# Nanobody mutations at the interface with a Thermoprotei putative dehydrogenase

Target, a putative dehydrogenase from Thermoprotei: MRIAVVGSRGFGTVHLAAMSRLRDEGLDIEYYTYSSSEQEARSLAERFGAAGYFTSYDEVLSSRVDAVDLVVSHDAHAIMAIRAFSAGKHVILEKPMTRTLEEAQAIVEAAERSASGS

Starting nanobody, numbered sequentially rather than by an antibody scheme: QVQLQESGGGLVQPGGSLRLSCAASGSISGIEAMGWYRQAPGKQRELVAAILSSGRTYYADSVKGRFTISRDNAKNTVYLQMNSLKPEDTAVYYCTAHWSPDERLYWGQGTQVTVSS

Predicted structure:
Amino acid sequence: MRIAVVGSRGFGTVHLAAMSRLRDEGLDIEYYTYSSSEQEARSLAERFGAAGYFTSYDEVLSSRVDAVDLVVSHDAHAIMAIRAFSAGKHVILEKPMTRTLEEAQAIVEAAERSASGS
Amino acid sequence: QVQLQESGGGLVQPGGSLRLSCAASGSISGIEAMGWYRQAPGKQRELVAAILSSGRTYYADSVKGRFTISRDNAKNTVYLQMNSLKPEDTAVYYCTAHWSPDERLYWGQGTQVTVSS
Repeated sequence: MRIAVVGSRGFGTVHLAAMSRLRDEGLDIEYYTYSSSEQEARSLAERFGAAGYFTSYDEVLSSRVDAVDLVVSHDAHAIMAIRAFSAGKHVILEKPMTRTLEEAQAIVEAAERSASGS
Repeated sequence: QVQLQESGGGLVQPGGSLRLSCAASGSISGIEAMGWYRQAPGKQRELVAAILSSGRTYYADSVKGRFTISRDNAKNTVYLQMNSLKPEDTAVYYCTAHWSPDERLYWGQGTQVTVSS
């Protein structure tokens, strides 16, 4: 499963660390970083061993990623999630940093089974 | 860089209707979505309705079938037609614009909608 972590500094790095740990524990994921600053996006990808990076949300939504992990403010989350659904992307609703490997596997499998749509 | 001007709020009886308007100006070419949020006293703001640049619409479950969002592209204005209003619709309603280049939300000043007998 291909996941873009879209977030502000701070919490985004916690999610990326959790993605890295889950991959190392055996979860079958590719994760990508995001920042409107290319230098920041690339630096995050290198630091957390991501498969790549994006510099715009439109790039994420037009890419082959399957899901987005929106680490954004409460207000921004709703409209960015709607844009993701409209582009046929899943939105990760559970925080991976607080889940066991078994729970994270179930979330990924549910996202992979879902057809595009809300 | 984006300015939003709201109008149309007010006091209405239960079952009544109101139409909110929001005109966008400034750097509007980057707007990918416009919508309405509302905030009732003591609650978090919630997205009520949105319209994407593609024309696709979204509604919160609590308003589906009662509220209609629409857009006049020539005027860069979105409207929220609110029918069958209930006391629980009482809130400050905020127009928003989601500006794609940096994923920034722009906000209007808010307009009070009060549904009371």

All structures and outcomes here come from computational prediction, not from experiment.

## CDR3 and CDR1

Step 1. The short version for Ser100Gly with Glu103Asp: likely no change in predicted binding. Gly100 lacks the serine's hydrogen bond to target Asp58. Binder Glu103 forms a salt bridge with target Arg83 and rests against Tyr57 and Met80, whereas the shorter aspartate packs and hydrogen-bonds with target Tyr34. These and small packing gains elsewhere may offset the losses. The starting nanobody remains the working design.

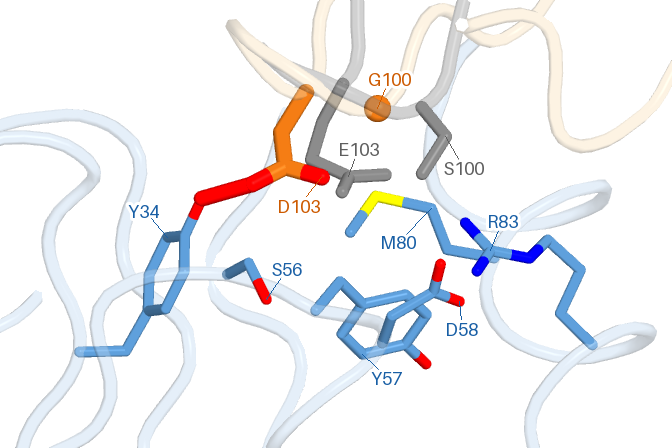
Glu103Asp and Ser100Gly near target Tyr34, Asp58 and Arg83, with old side chains gray, new ones orange and target residues blue. The close-ups each come from a single predicted structure, whose polar contacts are dashed; a bond that most other predictions lack is treated as absent in the text.

Step 2. The predicted binding verdict for Glu32Ser with Pro101Lys: improved. In CDR1, Glu32 places a negative charge near target Asp58; serine removes that likely repulsion and hydrogen-bonds to target Arg83. In CDR3, Pro101 has no stable contact, while the Lys101 backbone hydrogen-bonds to target Tyr34 and the Tyr57 backbone. Replacing proline frees a backbone NH, which may matter more than the added charge. Either mutation could account for the gain, and both enter the working design.

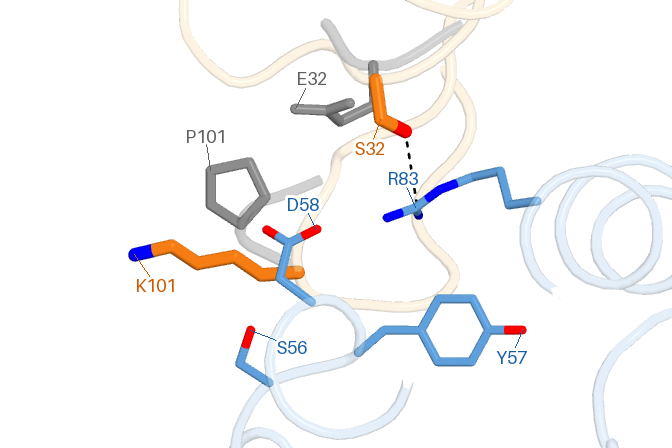
Pro101Lys and Glu32Ser near target Ser56, Tyr57, Asp58 and Arg83.

## CDR2, CDR3 and the target helix from Asp75 to Ser86

Step 3. Arg56Lys with Leu105Pro is predicted to strongly disfavor binding, and no reliable complex emerges. Binder Arg56 only grazes target Phe85 and Ser86, while Leu105 lies against target Asp75 and Ala76. Proline shortens that nonpolar contact and constrains the backbone, making it the likelier cause. Neither mutation is kept.

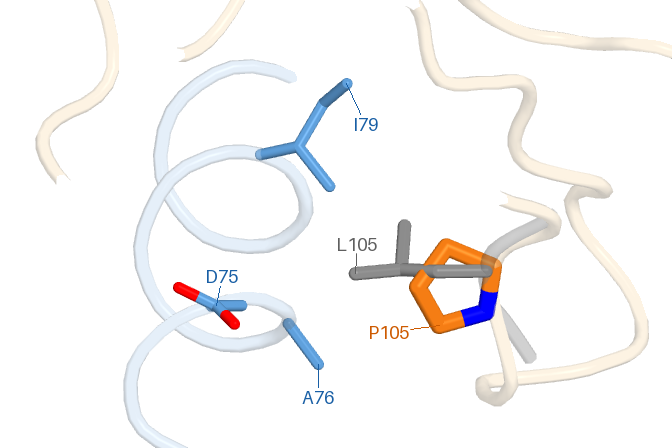
Leu105Pro, overlaid on the earlier pose, near target Asp75, Ala76 and Ile79.

Step 4. Leu52His with Leu105Trp yields a binder expected to grip the target far less firmly than the working design does. The model cannot place it with confidence. Histidine brings polarity to the CDR2 contact with target Ile82, and tryptophan may be too bulky beside target Asp75 and Ala76. Both leucines stay.

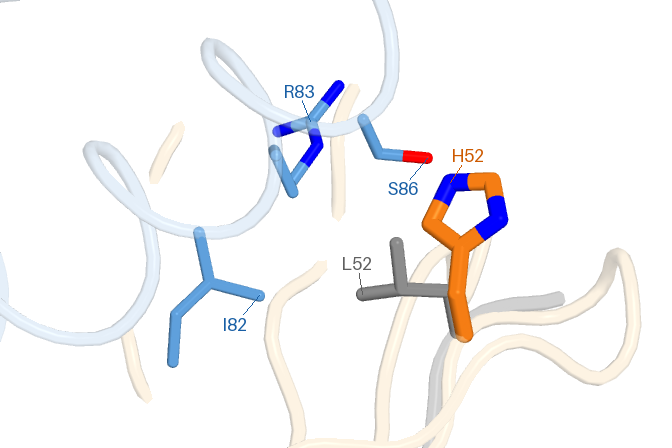
Leu52His, overlaid on the earlier pose, near target Ile82, Arg83 and Ser86.

Step 5. In short, Tyr58Arg with Lys101Tyr is predicted to weaken binding. Binder Arg58 still meets target Ile82, as the tyrosine does. Tyr101 rests on target Ser56 but loses the backbone hydrogen bonds to target Tyr34 and Tyr57, a loss that new contacts from binder Ser100 and Leu105 apparently do not repay. The pair is dropped.

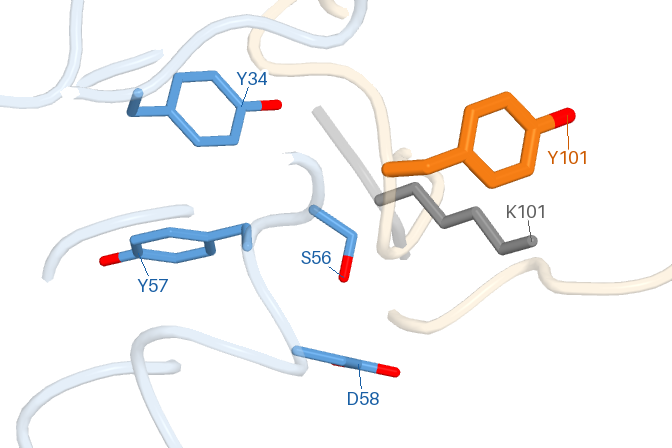
Lys101Tyr near target Tyr34, Ser56, Tyr57 and Asp58.

Step 6. The computed verdict for Lys101Glu with Asp102Met: binding is much worsened, with no dependable pose. Binder Asp102 only brushes target Tyr34, Ser36, Tyr57 and Met80, while Lys101 anchors the loop through its backbone. Glutamate there could be repelled by nearby target Asp58, although the larger methionine may also interfere. The working design is unchanged.

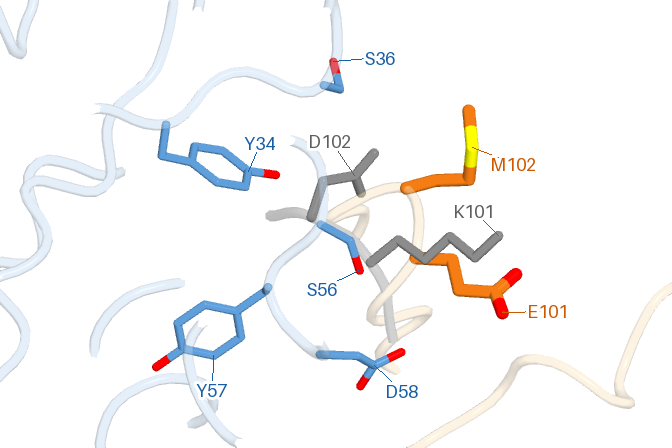
Lys101Glu and Asp102Met, overlaid on the earlier pose, near target Tyr34, Ser36, Tyr57 and Asp58.

Step 7. Arg56Thr with Ser100Gly favors binding in the prediction. Thr56, like the arginine, makes only marginal contact with target Ser86. Gly100 replaces the serine's hydrogen bond to target Asp58 with one between the two backbones and keeps its backbone bond to target Arg83; binder Ser32 loses its hydrogen bond to that arginine. Glycine may let the loop settle closer, but it brings no net gain alongside Glu103Asp in step 1, so its benefit is uncertain. Both mutations are carried forward.

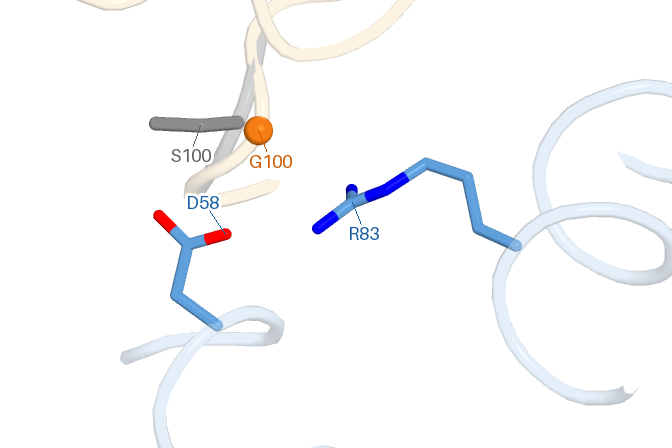
Ser100Gly near target Asp58 and Arg83.

Step 8. Leu52Met with Tyr58Leu gives a binder predicted to hold the target much more weakly, and its placement is uncertain. Both original residues contact target Ile82, and Leu52 also reaches Arg83. The replacements are hydrophobic, so the loss may reflect shape rather than polarity. Neither is adopted.

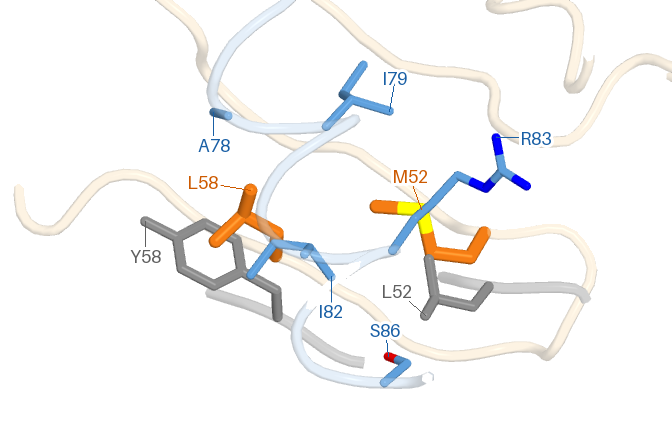
Leu52Met and Tyr58Leu near target Ala78, Ile79, Ile82 and Arg83.

## The CDR loops around target Ile79, Met80 and Arg83

Step 9. The short version for Ile28Thr with Glu103Asp: much worse predicted binding. Binder position 28 makes no lasting contact in either form. By now Glu103 hydrogen-bonds to target Ser8 and lies against Val72 and Met80. Aspartate, one methylene shorter, keeps Met80 and meets Tyr34 but loses Ser8 and Val72. Binder Ala33, Leu52 and Leu105 also lose contacts, while Tyr37 and Leu105 pick up target Ile79, suggesting a shifted pose. The pair is set aside.

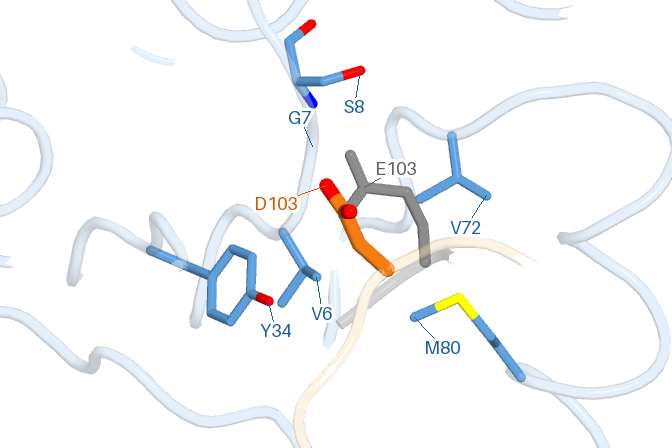
Glu103Asp, with the old binder overlaid on the new pose, near target Ser8, Tyr34, Val72 and Met80.

Step 10. The modelled verdict for Ala33Phe with Tyr58Glu: binding is greatly worsened, and no convincing complex forms. Binder Ala33 sits against target Ile79, where a phenyl ring may not fit. Glutamate, meanwhile, replaces an aromatic contact with target Ile82 by a charged side chain. The working design stands.

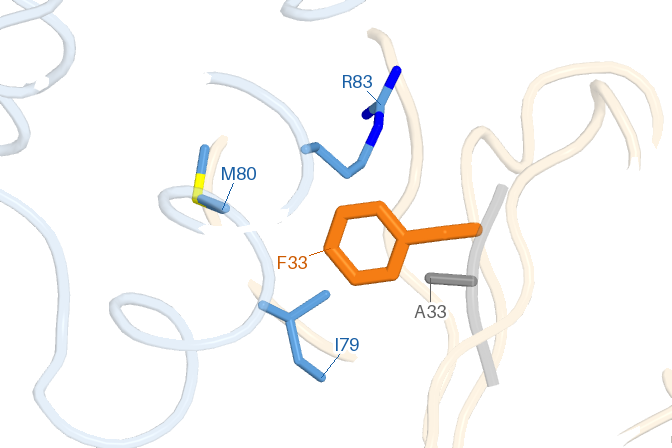
Ala33Phe near target Ile79, Met80 and Arg83.

Step 11. Tyr58Glu with Asp102Ser is computed to favor binding. Binder Glu58 still packs against target Ile82, presumably through its methylene groups. Ser102, like the aspartate, only skims target Tyr34, Tyr57 and Met80, and binder His98 gains contact with Tyr57. These small differences do not clearly explain the gain, but tolerance of Glu58 here points to Ala33Phe as the problem in step 10. Both mutations join the working design.

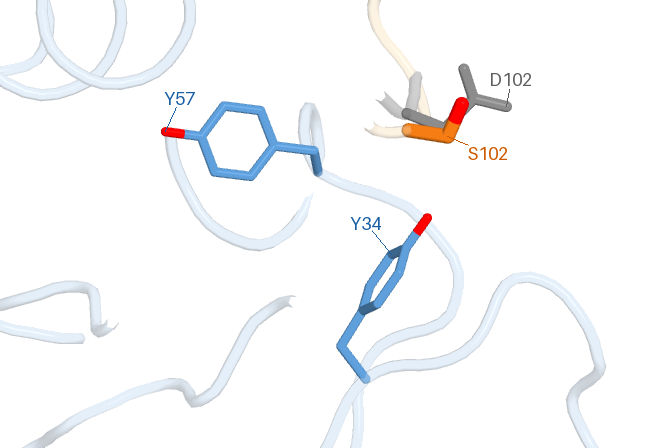
Asp102Ser near target Tyr34 and Tyr57.

Step 12. Ser32His with Ser102Arg produces a binder expected to grip far less firmly, with no trustworthy pose. Binder Ser32 lies against target Arg83, and Ser102 lightly touches target Tyr34, Tyr57 and Met80. Both replacements are larger, and either may crowd the interface. The serines are retained.

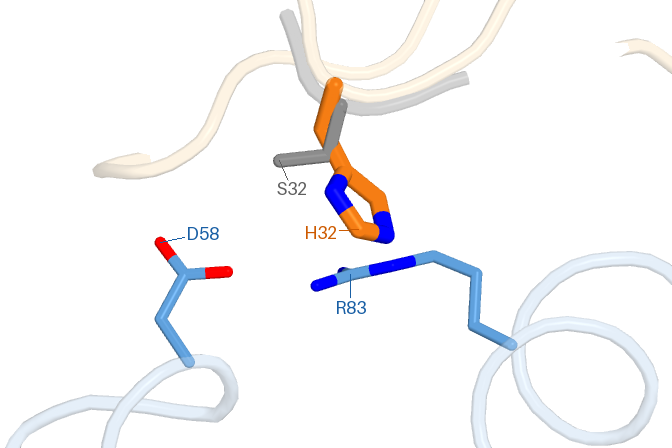
Ser32His, overlaid on the earlier pose, near target Asp58 and Arg83.

Step 13. In brief, Ser32Arg with Glu58Asp is predicted to bind far worse, and the model finds no secure placement. Arginine at binder position 32 would bring bulk and like charge to target Arg83, despite the nearby acidic target Asp58. Aspartate at binder position 58 offers less aliphatic surface to target Ile82. Neither mutation is kept.

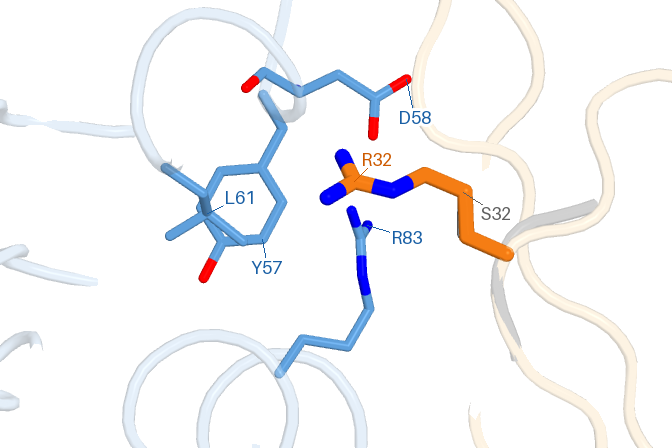
Ser32Arg, overlaid on the earlier pose, near target Tyr57, Asp58, Leu61 and Arg83.

## CDR3 from position 100 to 105

Step 14. The predicted verdict for Ile28Thr with Glu103Asp, now on the updated working design: binding is worsened. Position 28 again lacks stable contact. Asp103 forms a backbone hydrogen bond to target Tyr34 and packs against it and Met80, but gives up target Ser8 and Val72. Glutamate's reach seems to matter once it engages that site, which could explain the neutral result of step 1, where it lies elsewhere. An indirect effect of Thr28 remains possible, and the pair is dropped.

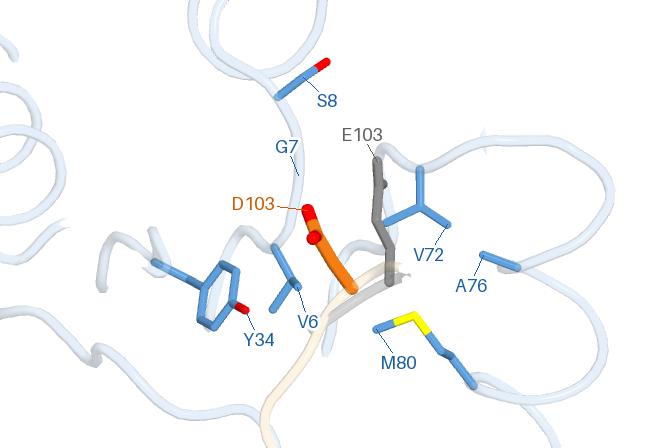
Glu103Asp near target Ser8, Tyr34, Val72 and Met80.

Step 15. Ser102Ala with Leu105Ile is predicted to disfavor binding sharply, leaving no reliable pose. Alanine removes a hydroxyl from a residue in only slight contact with the target. Isoleucine preserves hydrophobicity but branches nearer the backbone, which may spoil the fit against target Asp75 and Ala76. The working design keeps Ser102 and Leu105.

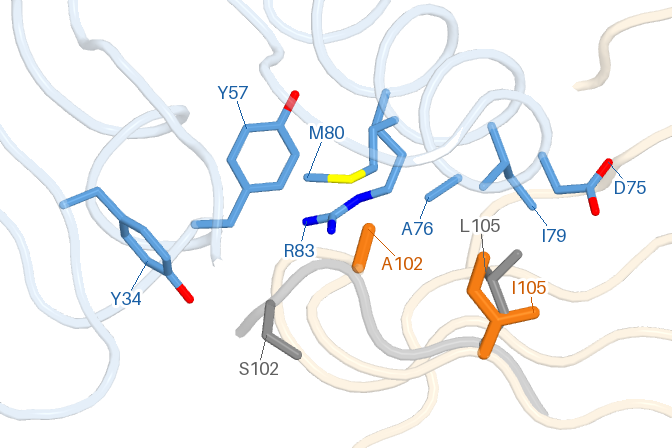
Leu105Ile and Ser102Ala, overlaid on the earlier pose, near target Tyr34, Tyr57, Asp75 and Ala76.

Step 16. Gly100Ser with Leu105Gln yields a binder modelled to grip much less firmly, again without a credible complex. Gly100 makes backbone hydrogen bonds to target Asp58 and Arg83, but serine is accommodated there in earlier designs. Suspicion therefore falls more on the polar glutamine replacing leucine against target Asp75 and Ala76. Neither is adopted.

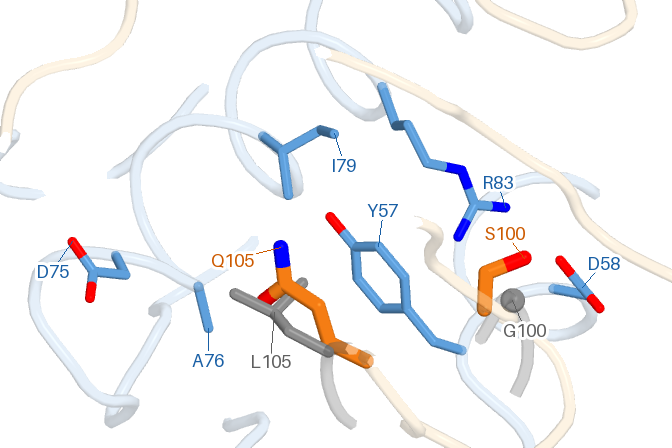
Leu105Gln and Gly100Ser, overlaid on the earlier pose, near target Asp58, Asp75, Ala76 and Arg83.

## The whole interface

The best design overall comes from step 11 and carries Glu32Ser, Arg56Thr, Tyr58Glu, Ser100Gly, Pro101Lys and Asp102Ser. Its interface is confidently modelled, and its predicted binding is far better than that of the starting nanobody.

Final sequence: QVQLQESGGGLVQPGGSLRLSCAASGSISGISAMGWYRQAPGKQRELVAAILSSGTTEYADSVKGRFTISRDNAKNTVYLQMNSLKPEDTAVYYCTAHWGKSERLYWGQGTQVTVSS

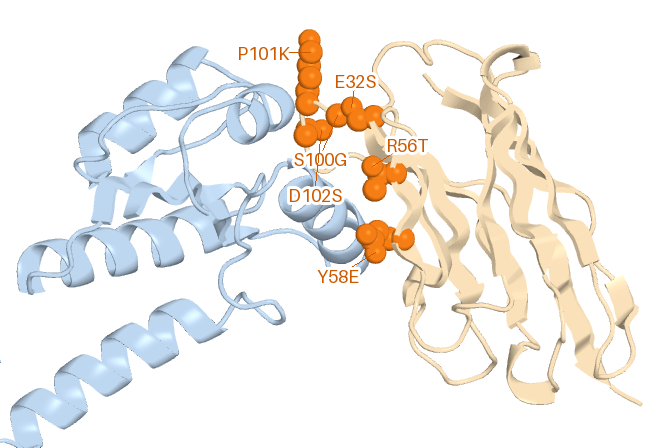
The final complex, with the target pale blue, the binder pale orange and side chains that differ from the start as orange spheres.

Because all mutations come in pairs, preferences at single positions are inferences. The predictions favor a close fit along the target helix from Asp75 to Arg83. Binder framework residues Tyr37, Arg45 and Trp107 surround target Asp75, with Arg45 supplying a salt bridge, and Leu47 covers target Ala78. Binder His98 spans target Tyr57, Ile79, Met80 and Arg83. These residues are never varied, so their support comes from contacts alone.

Among the varied binder positions, the predictions favor small residues at 32 and 33, facing target Arg83 and Ile79, and leucine at 52 and 105. Position 58 accepts tyrosine or glutamate against target Ile82, and peripheral position 56 accepts threonine. In CDR3, they favor Gly100 and Lys101, whose backbones bond to target Asp58 and Tyr57, a small polar residue at 102, and a glutamate at 103 long enough to reach target Ser8.

The changes to avoid, on these predictions, are acidic side chains near target Asp58, added bulk at binder positions 32, 33 and 102, shortening of Glu103, and replacement of Leu52 or Leu105, even by similar hydrophobic residues.